# Shaping an antibody Fv against 5'-methylthioadenosine phosphorylase

The target is 5'-methylthioadenosine phosphorylase from Alphaproteobacteria: MKRLIFALAATLTTGTAAADGFVMGAGRWTCEQVLTIAAQAEGSEFEQLAGWLMGFWSHATFQRETRFIDIVEDVGGRGIFDATMGECQRAPGDTQLYIVSRSMIENTK

The starting Fv, with heavy (HC) and light (LC) chains each numbered sequentially: VH: QVKLQQSGAEFVKAGASVKLSCKTSGYTSTPYFMHWVKQSPGQGLEWIGEIIPYSGTTNYNQKFKGKATLTVDKSSSTAYMHLNSLTSEDSAVYYCTSLRAHSPSWGQGTTVTVSS VL: DIELTQSPLSLPVSLGDQASISCTSSQSLLYGDGLTYLHWYLQKPGQSPKLLIYTESRRASGVPDRFSGSGSGTDFTLKISRVEAADLGIYFCSQGLSDSYTFGGGTKLEIK

Co-folded model of the target and the binder:
Amino acid sequence: MKRLIFALAATLTTGTAAADGFVMGAGRWTCEQVLTIAAQAEGSEFEQLAGWLMGFWSHATFQRETRFIDIVEDVGGRGIFDATMGECQRAPGDTQLYIVSRSMIENTK
Amino acid sequence: QVKLQQSGAEFVKAGASVKLSCKTSGYTSTPYFMHWVKQSPGQGLEWIGEIIPYSGTTNYNQKFKGKATLTVDKSSSTAYMHLNSLTSEDSAVYYCTSLRAHSPSWGQGTTVTVSS
Amino acid sequence: DIELTQSPLSLPVSLGDQASISCTSSQSLLYGDGLTYLHWYLQKPGQSPKLLIYTESRRASGVPDRFSGSGSGTDFTLKISRVEAADLGIYFCSQGLSDSYTFGGGTKLEIK
């Protein structure tokens, strides 16, 4: 999954985009926390992280076109997990996981 | 806290191969992705590739495909880079690094000197 | 690949001067999270690169406030308000936007 460059469109500011919904669970965790948990690769926090990502992307497939669904099927859960860790490793440590995940979904086409 | 300790300098003949190491020390300190960077005299820094220590999955800069091979030994928390068919253009300092945005860890570098 | 072009290649200064280093990207480094993924490193002689500025303008931990970064999507500037001896070395910009990382060619900050 490739990272796309996007002009910050009229959508906005990340704070404004975050106000569009309500985030629960691992999505509120910071990339610093997420990377620490992922590096351990075990435990209930790791399973919560993986489950949150799978659930978030699963919901996105119901909102998107067939090409998006095909990409998600091809990449798979492990691929999405690893790509998300890559985005978190590139992002500032205080970036929340849901911001990373929304950006990845929006840029997947 | 996270320390990346690299193997010592290498002095090798053209055509040979070398295997460099990068050991992570600390309890939970292995980065999710480990990166390798080449620093040539006068040419600056070039990204070689990355490896996920957990799975061994790699991604390479196209320029270094066929030149570099990244591996890990999870039991020793050690990442390796194998460079084959060395030429004088491979003479450089090689770093392992986490390449994080706000708090990257860098190894001390390994100097590779290739002689004819 | 995203190309980063630095200028100048060498910047002679006197201690106490202001210094300004430029980096130009072949494409925008703005990401969908609203951050611009341009970073600045300092490499002192015999040392590994050390992060100074990340995401265009944020200072890394322990970096003095005489270092500042700014930019406009493709054109970026690192400023040092009062150069000290500890600031001498080679400055690199880098981009962390894509899976294929790239670095600028470097700017050597040196005494006149």

All structures and mutation effects here are inferred from computational predictions, not measured.

## HC CDR1 and CDR2

Round 1 makes HC T28R/Y32H/F33I, and predicted affinity falls. In the starting baseline, HC Tyr32 lies against target Ala38, Phe81 and Met85 and hydrogen-bonds to Asp82, while HC Phe33 covers target Met85, Gly86 and Gln89. HC Thr28 has no stable contact. The variant cannot be placed reliably, perhaps because this helical surface needs those rings.

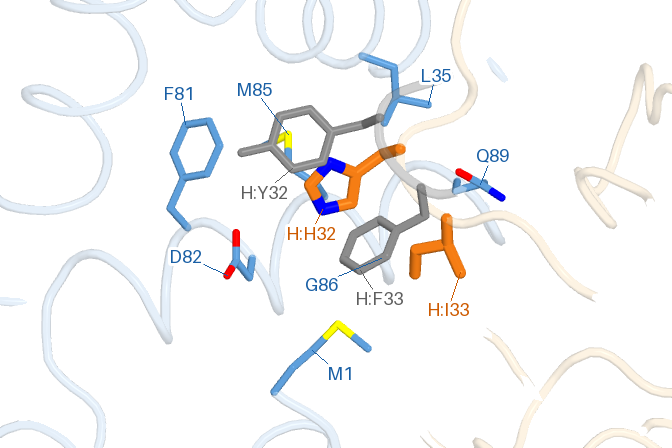
HC Y32H/F33I near target Asp82 and Met85, with old side chains gray, new ones orange and target residues blue. These views use one predicted model apiece and draw its polar contacts as dashes; the description keeps to bonds found in a majority of the models.

Round 2 looks at HC F33R/Y54S, and the prediction is much weaker binding. A charge replaces the ring over target Met85, and HC Tyr54's ring, which met target Ala41 and Arg78, is gone. No dependable pose emerges, so lost packing is only a plausible cause.

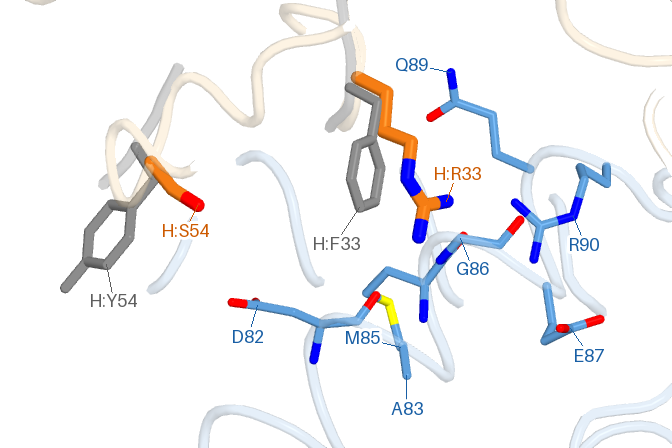
HC F33R/Y54S, laid onto the earlier pose, near target Asp82, Met85 and Gln89.

## LC CDR1 and the neighboring loops

In round 3, the affinity predicted for LC G32S/G96S exceeds the baseline's. Both glycines only grazed the target. LC Ser32 now hydrogen-bonds to the backbone of target Ser103 and meets Glu106, and LC Ser96 rests on target Arg90. LC Tyr31 trades its bond to target Glu87 for contact with Asn107. The serines may fill small gaps, and both are kept.

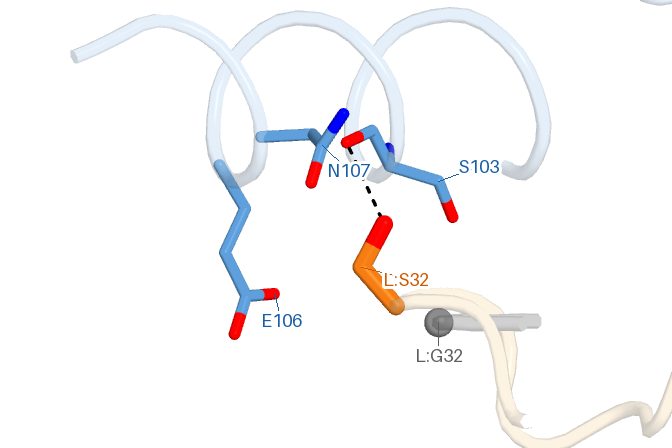
LC G32S beside target Ser103, Glu106 and Asn107.

For predicted binding, round 4's HC Y32A/Y54F/L99T is strongly detrimental. In this baseline HC Tyr32 leans on target Leu35, while HC Tyr54 and Leu99 hardly reach the target. Truncating HC Tyr32 is the natural suspect, but the variant's pose is too uncertain to tell.

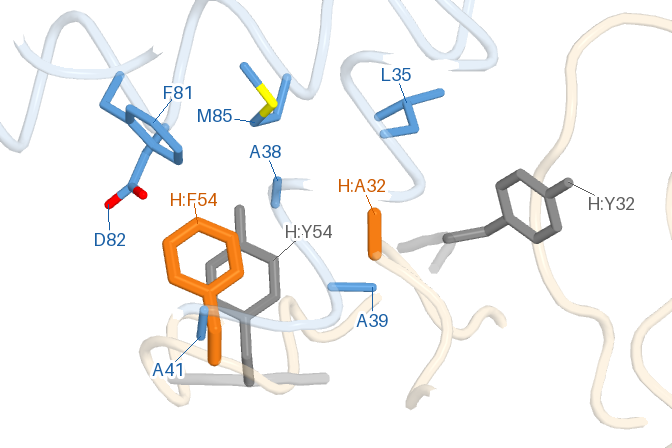
HC Y32A/Y54F near target Leu35, Phe81 and Asp82.

Round 5, HC R100N with LC D33N/L35Y, is predicted to be affinity-enhancing. LC Tyr35 keeps leucine's contact with target Pro92 and adds packing and a hydrogen bond at Thr95, as a hydroxyl-bearing ring can. HC Asn100 stays on target Gln89 without arginine's salt bridge to Glu32, and LC Asn33 loses a backbone bond to target Ser103. HC His35 and Glu50 gain bonds to target Gln89 as HC Phe33 and Ser98 lose theirs. All three mutations carry forward.

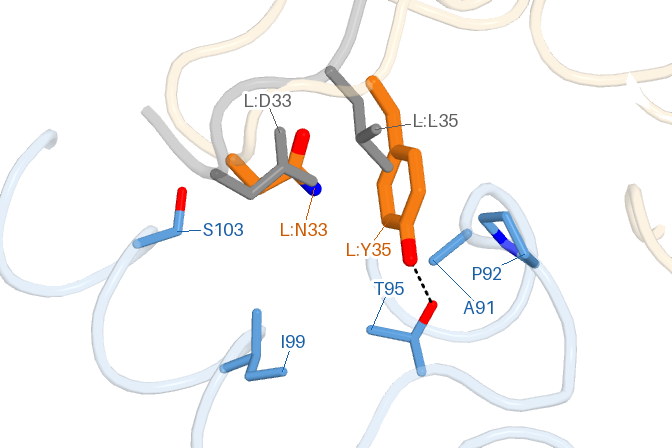
LC D33N/L35Y near target Pro92, Thr95 and Ser103.

## Around target Pro92 and Met85

After LC Y31F/Y54S/S98I in round 6, the Fv is expected to hold on about as tightly as the baseline, which stays. LC Phe31 loses tyrosine's bond to target Asn107, LC Ser54 no longer reaches target Pro92, and LC position 98 remains out of contact. The lost interactions look dispensable.

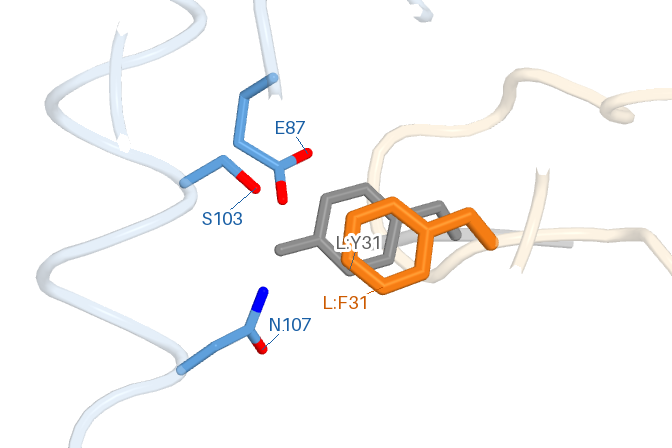
LC Y31F near target Glu87, Ser103 and Asn107.

Predicted affinity after round 7's HC Y32K and LC Y54H/R58K is reduced. HC Lys32 leaves target Phe81, Asp82 and Met85 for Leu35, Thr36 and a salt bridge with Glu32. LC His54 still touches target Pro92, but LC Lys58 loses arginine's bridge to target Asp94. The new charge pair apparently cannot replace aromatic packing.

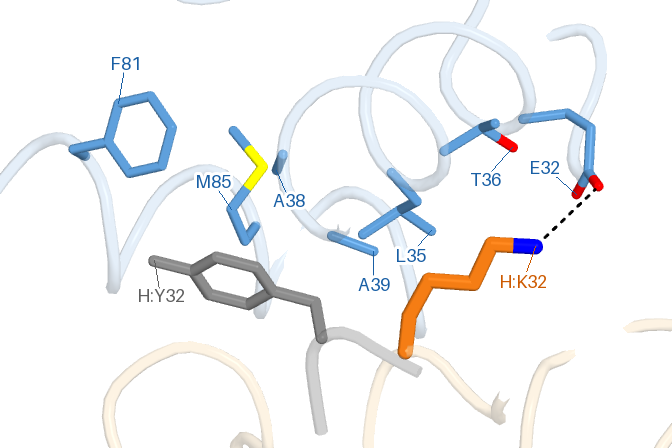
HC Y32K among target Glu32, Leu35, Phe81 and Met85.

Round 8 tries HC F33Y with LC Y54R/S96T, and the predicted call is reduced binding. HC Tyr33 keeps phenylalanine's packing and adds a bond to the backbone of target Asp82. However, LC Arg54 only brushes target Pro92, and LC Thr96 loses the backbone bond to target Arg90, possibly because its branched side chain fits poorly.

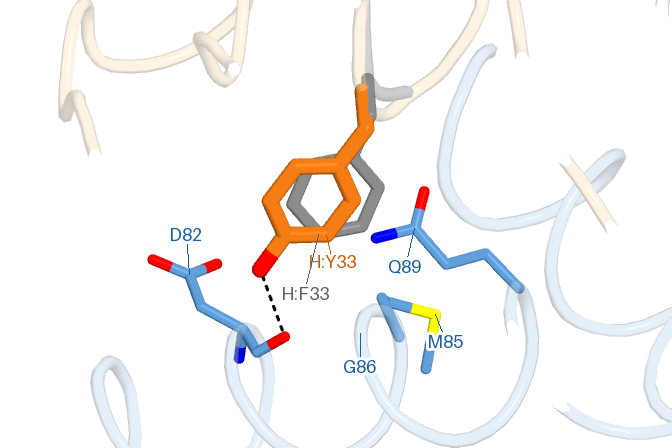
HC F33Y beside target Asp82, Met85, Gly86 and Gln89.

## The target loop beyond Arg90

In round 9, the computed affinity of HC H102D with LC S100V surpasses the baseline's. HC His102 lay against target Glu32 and Gly93, whereas aspartate hydrogen-bonds to the Gly93 backbone. LC position 100 makes no lasting contact either way. A carboxylate suits a backbone amide, but the starting histidine also bonded to this backbone, so the explanation is incomplete. Both mutations join the baseline.

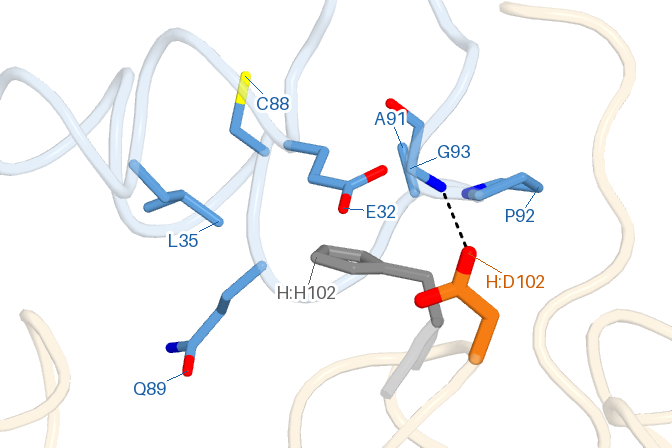
HC H102D near target Glu32 and Gly93.

For modelled binding, round 10's LC Y31F/Y35F is neutral, and it is not kept. Removing the hydroxyls costs the bonds to target Asn107 and Thr95, but LC Phe35 still covers target Pro92 and Thr95. The ring there probably matters more than its hydroxyl.

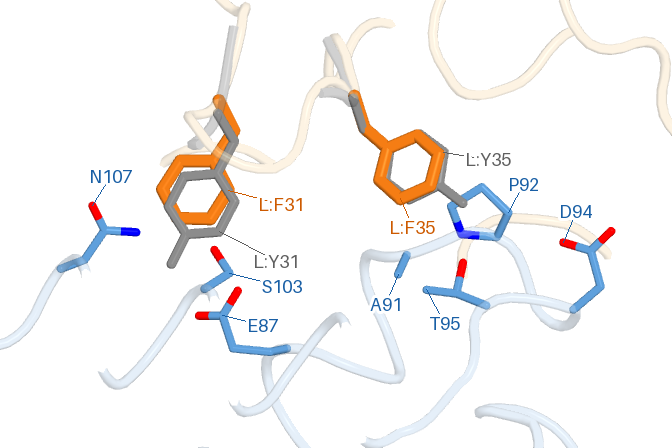
LC Y31F/Y35F near target Pro92, Thr95 and Asn107.

Round 11's LC Y54R/Y101E is computed to be affinity-reducing. LC Arg54 exchanges packing on target Pro92 for bonds to the backbone of Gln89, Arg90 and Ala91. LC Glu101 loses tyrosine's bonds to target Gln89 and Arg90 and forms no salt bridge, perhaps for lack of reach. HC Ala101's backbone bond to target Gln89 also goes.

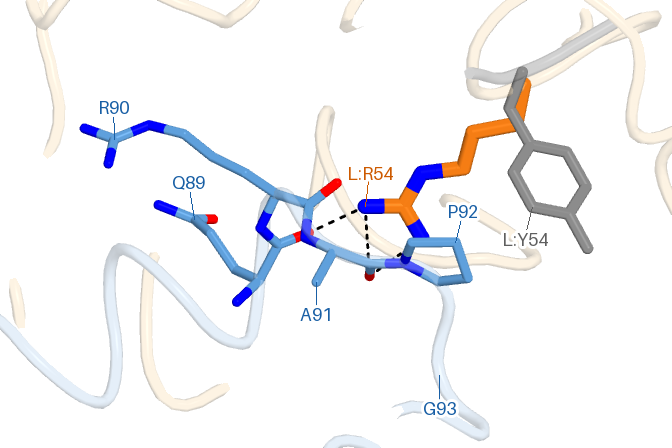
LC Y54R along target Gln89, Arg90, Ala91 and Pro92.

With HC L99M and LC R58S in round 12, the predicted grip is about as tight as before, and the baseline stands. HC Met99 skims target Gln89 as leucine did. LC Ser58 gives up target Pro92 and the salt bridge to Asp94, suggesting that this bridge contributes little.

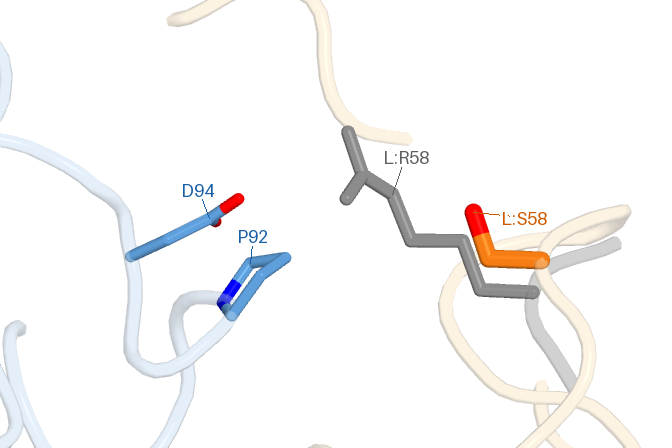
LC R58S near target Pro92 and Asp94.

## The target helix around Asp82

Round 13 makes HC Y32I/F33L, and expected affinity drops. HC Ile32 retains target Ala38, Ala39 and Met85 but loses Phe81 and the bond to Asp82. HC Leu33 slips off target Met85, and HC His35 and Glu50 release target Gln89. Hydrophobicity alone seems a poor substitute for flat rings.

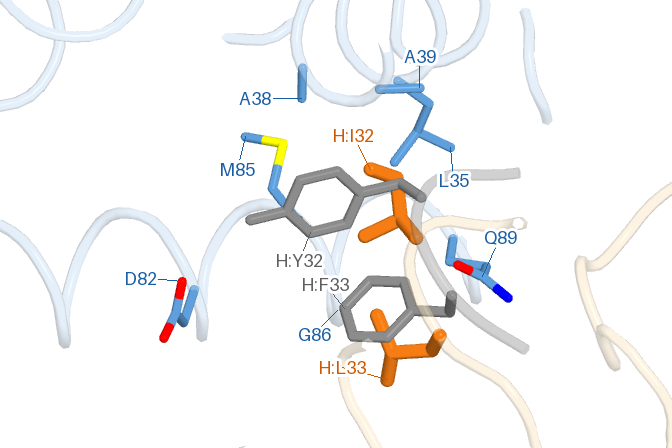
HC Y32I/F33L near target Ala38, Asp82, Met85 and Gln89.

Round 14 examines HC P31L/I52H, which is predicted to weaken binding. HC Leu31 loses proline's glancing contact with target Ala39, and HC His52 scarcely meets target Asp82, where isoleucine packed. HC Tyr32 also loses target Ala39 and Phe81, so the cost may be partly indirect.

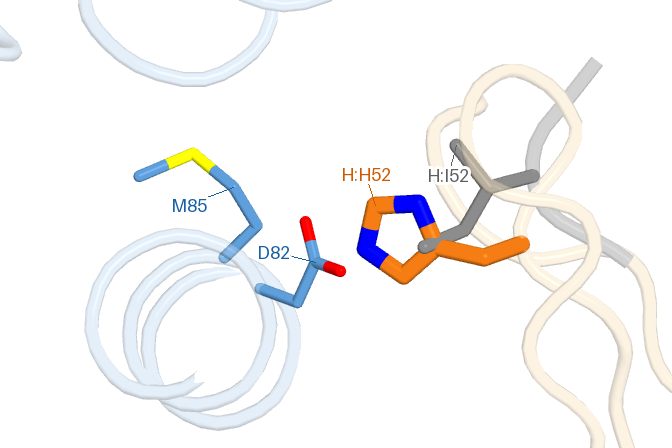
HC I52H beside target Asp82 and Met85.

## HC CDR3 against target Gln89

In round 15, the affinity modelled for HC A101W with LC N33W trails the baseline's by a wide margin. HC Ala101 paired backbone to backbone with target Gln89 and touched Arg90. Tryptophan instead lies against target Glu32, Leu35 and Gly93. LC Trp33 gains packing around target Ile99 and Val100, which apparently cannot compensate.

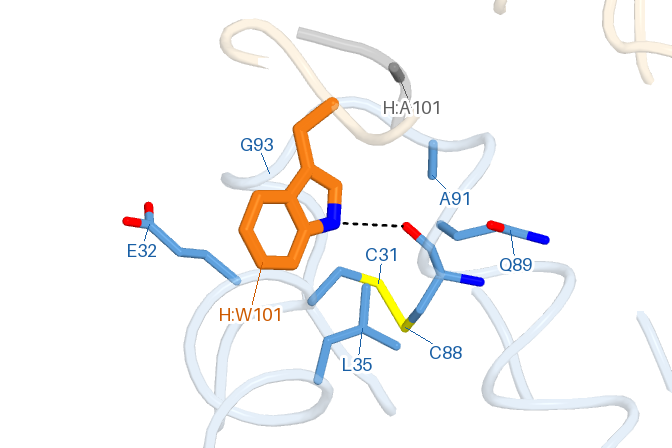
HC A101W among target Glu32, Leu35, Gln89 and Gly93.

For predicted binding, round 16's HC P31G/A101I with LC Y101R is detrimental. HC Ile101 touches target Arg90, Ala91 and Pro92 but loses the Gln89 backbone bond, again suggesting that bulk prevents close approach. LC Arg101 replaces tyrosine's hydrogen bonds with a like charge beside target Arg90. HC position 31 stays marginal, while HC Tyr32 leaves target Ala38, Ala39 and Phe81.

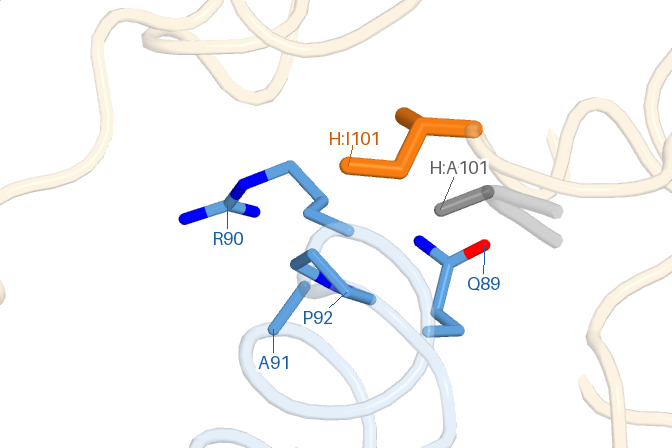
HC A101I beside target Gln89, Arg90, Ala91 and Pro92.

## The whole interface

The best design is round 9's, carrying HC R100N/H102D and LC G32S/D33N/L35Y/G96S/S100V, and it is predicted to bind far better than the start: VH: QVKLQQSGAEFVKAGASVKLSCKTSGYTSTPYFMHWVKQSPGQGLEWIGEIIPYSGTTNYNQKFKGKATLTVDKSSSTAYMHLNSLTSEDSAVYYCTSLNADSPSWGQGTTVTVSS VL: DIELTQSPLSLPVSLGDQASISCTSSQSLLYSNGYTYLHWYLQKPGQSPKLLIYTESRRASGVPDRFSGSGSGTDFTLKISRVEAADLGIYFCSQSLSDVYTFGGGTKLEIK

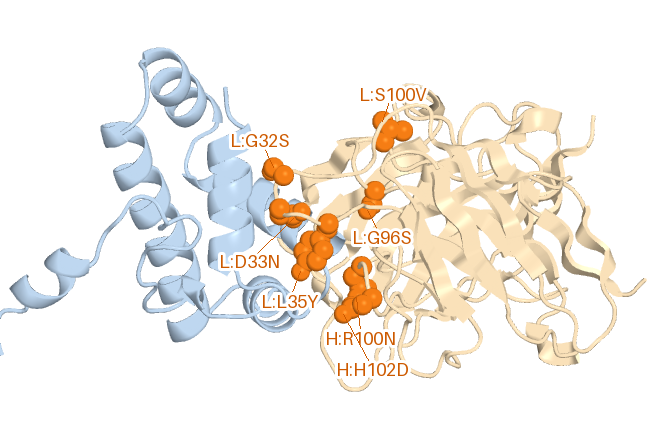
The final complex, with the target pale blue, the binder pale orange and side chains that differ from the start as orange spheres.

The predictions favor HC Tyr32 and Phe33 on the helical surface around target Met85, with HC Ile52 alongside. At target Gln89 and Arg90, they favor a small HC Ala101 for backbone pairing and LC Tyr101 for hydrogen bonding. Gains come with serines at LC 32 and 96, a ring at LC 35 over target Pro92, and aspartate at HC 102. Because mutations always arrive in groups, these individual roles remain inferences.

The hydroxyls of LC Tyr31 and Tyr35, the ring of LC Tyr54 and the salt bridge of LC Arg58 appear optional. The predictions argue against replacing the HC CDR1 rings at 32 and 33, enlarging HC Ala101, or putting either charge at LC 101.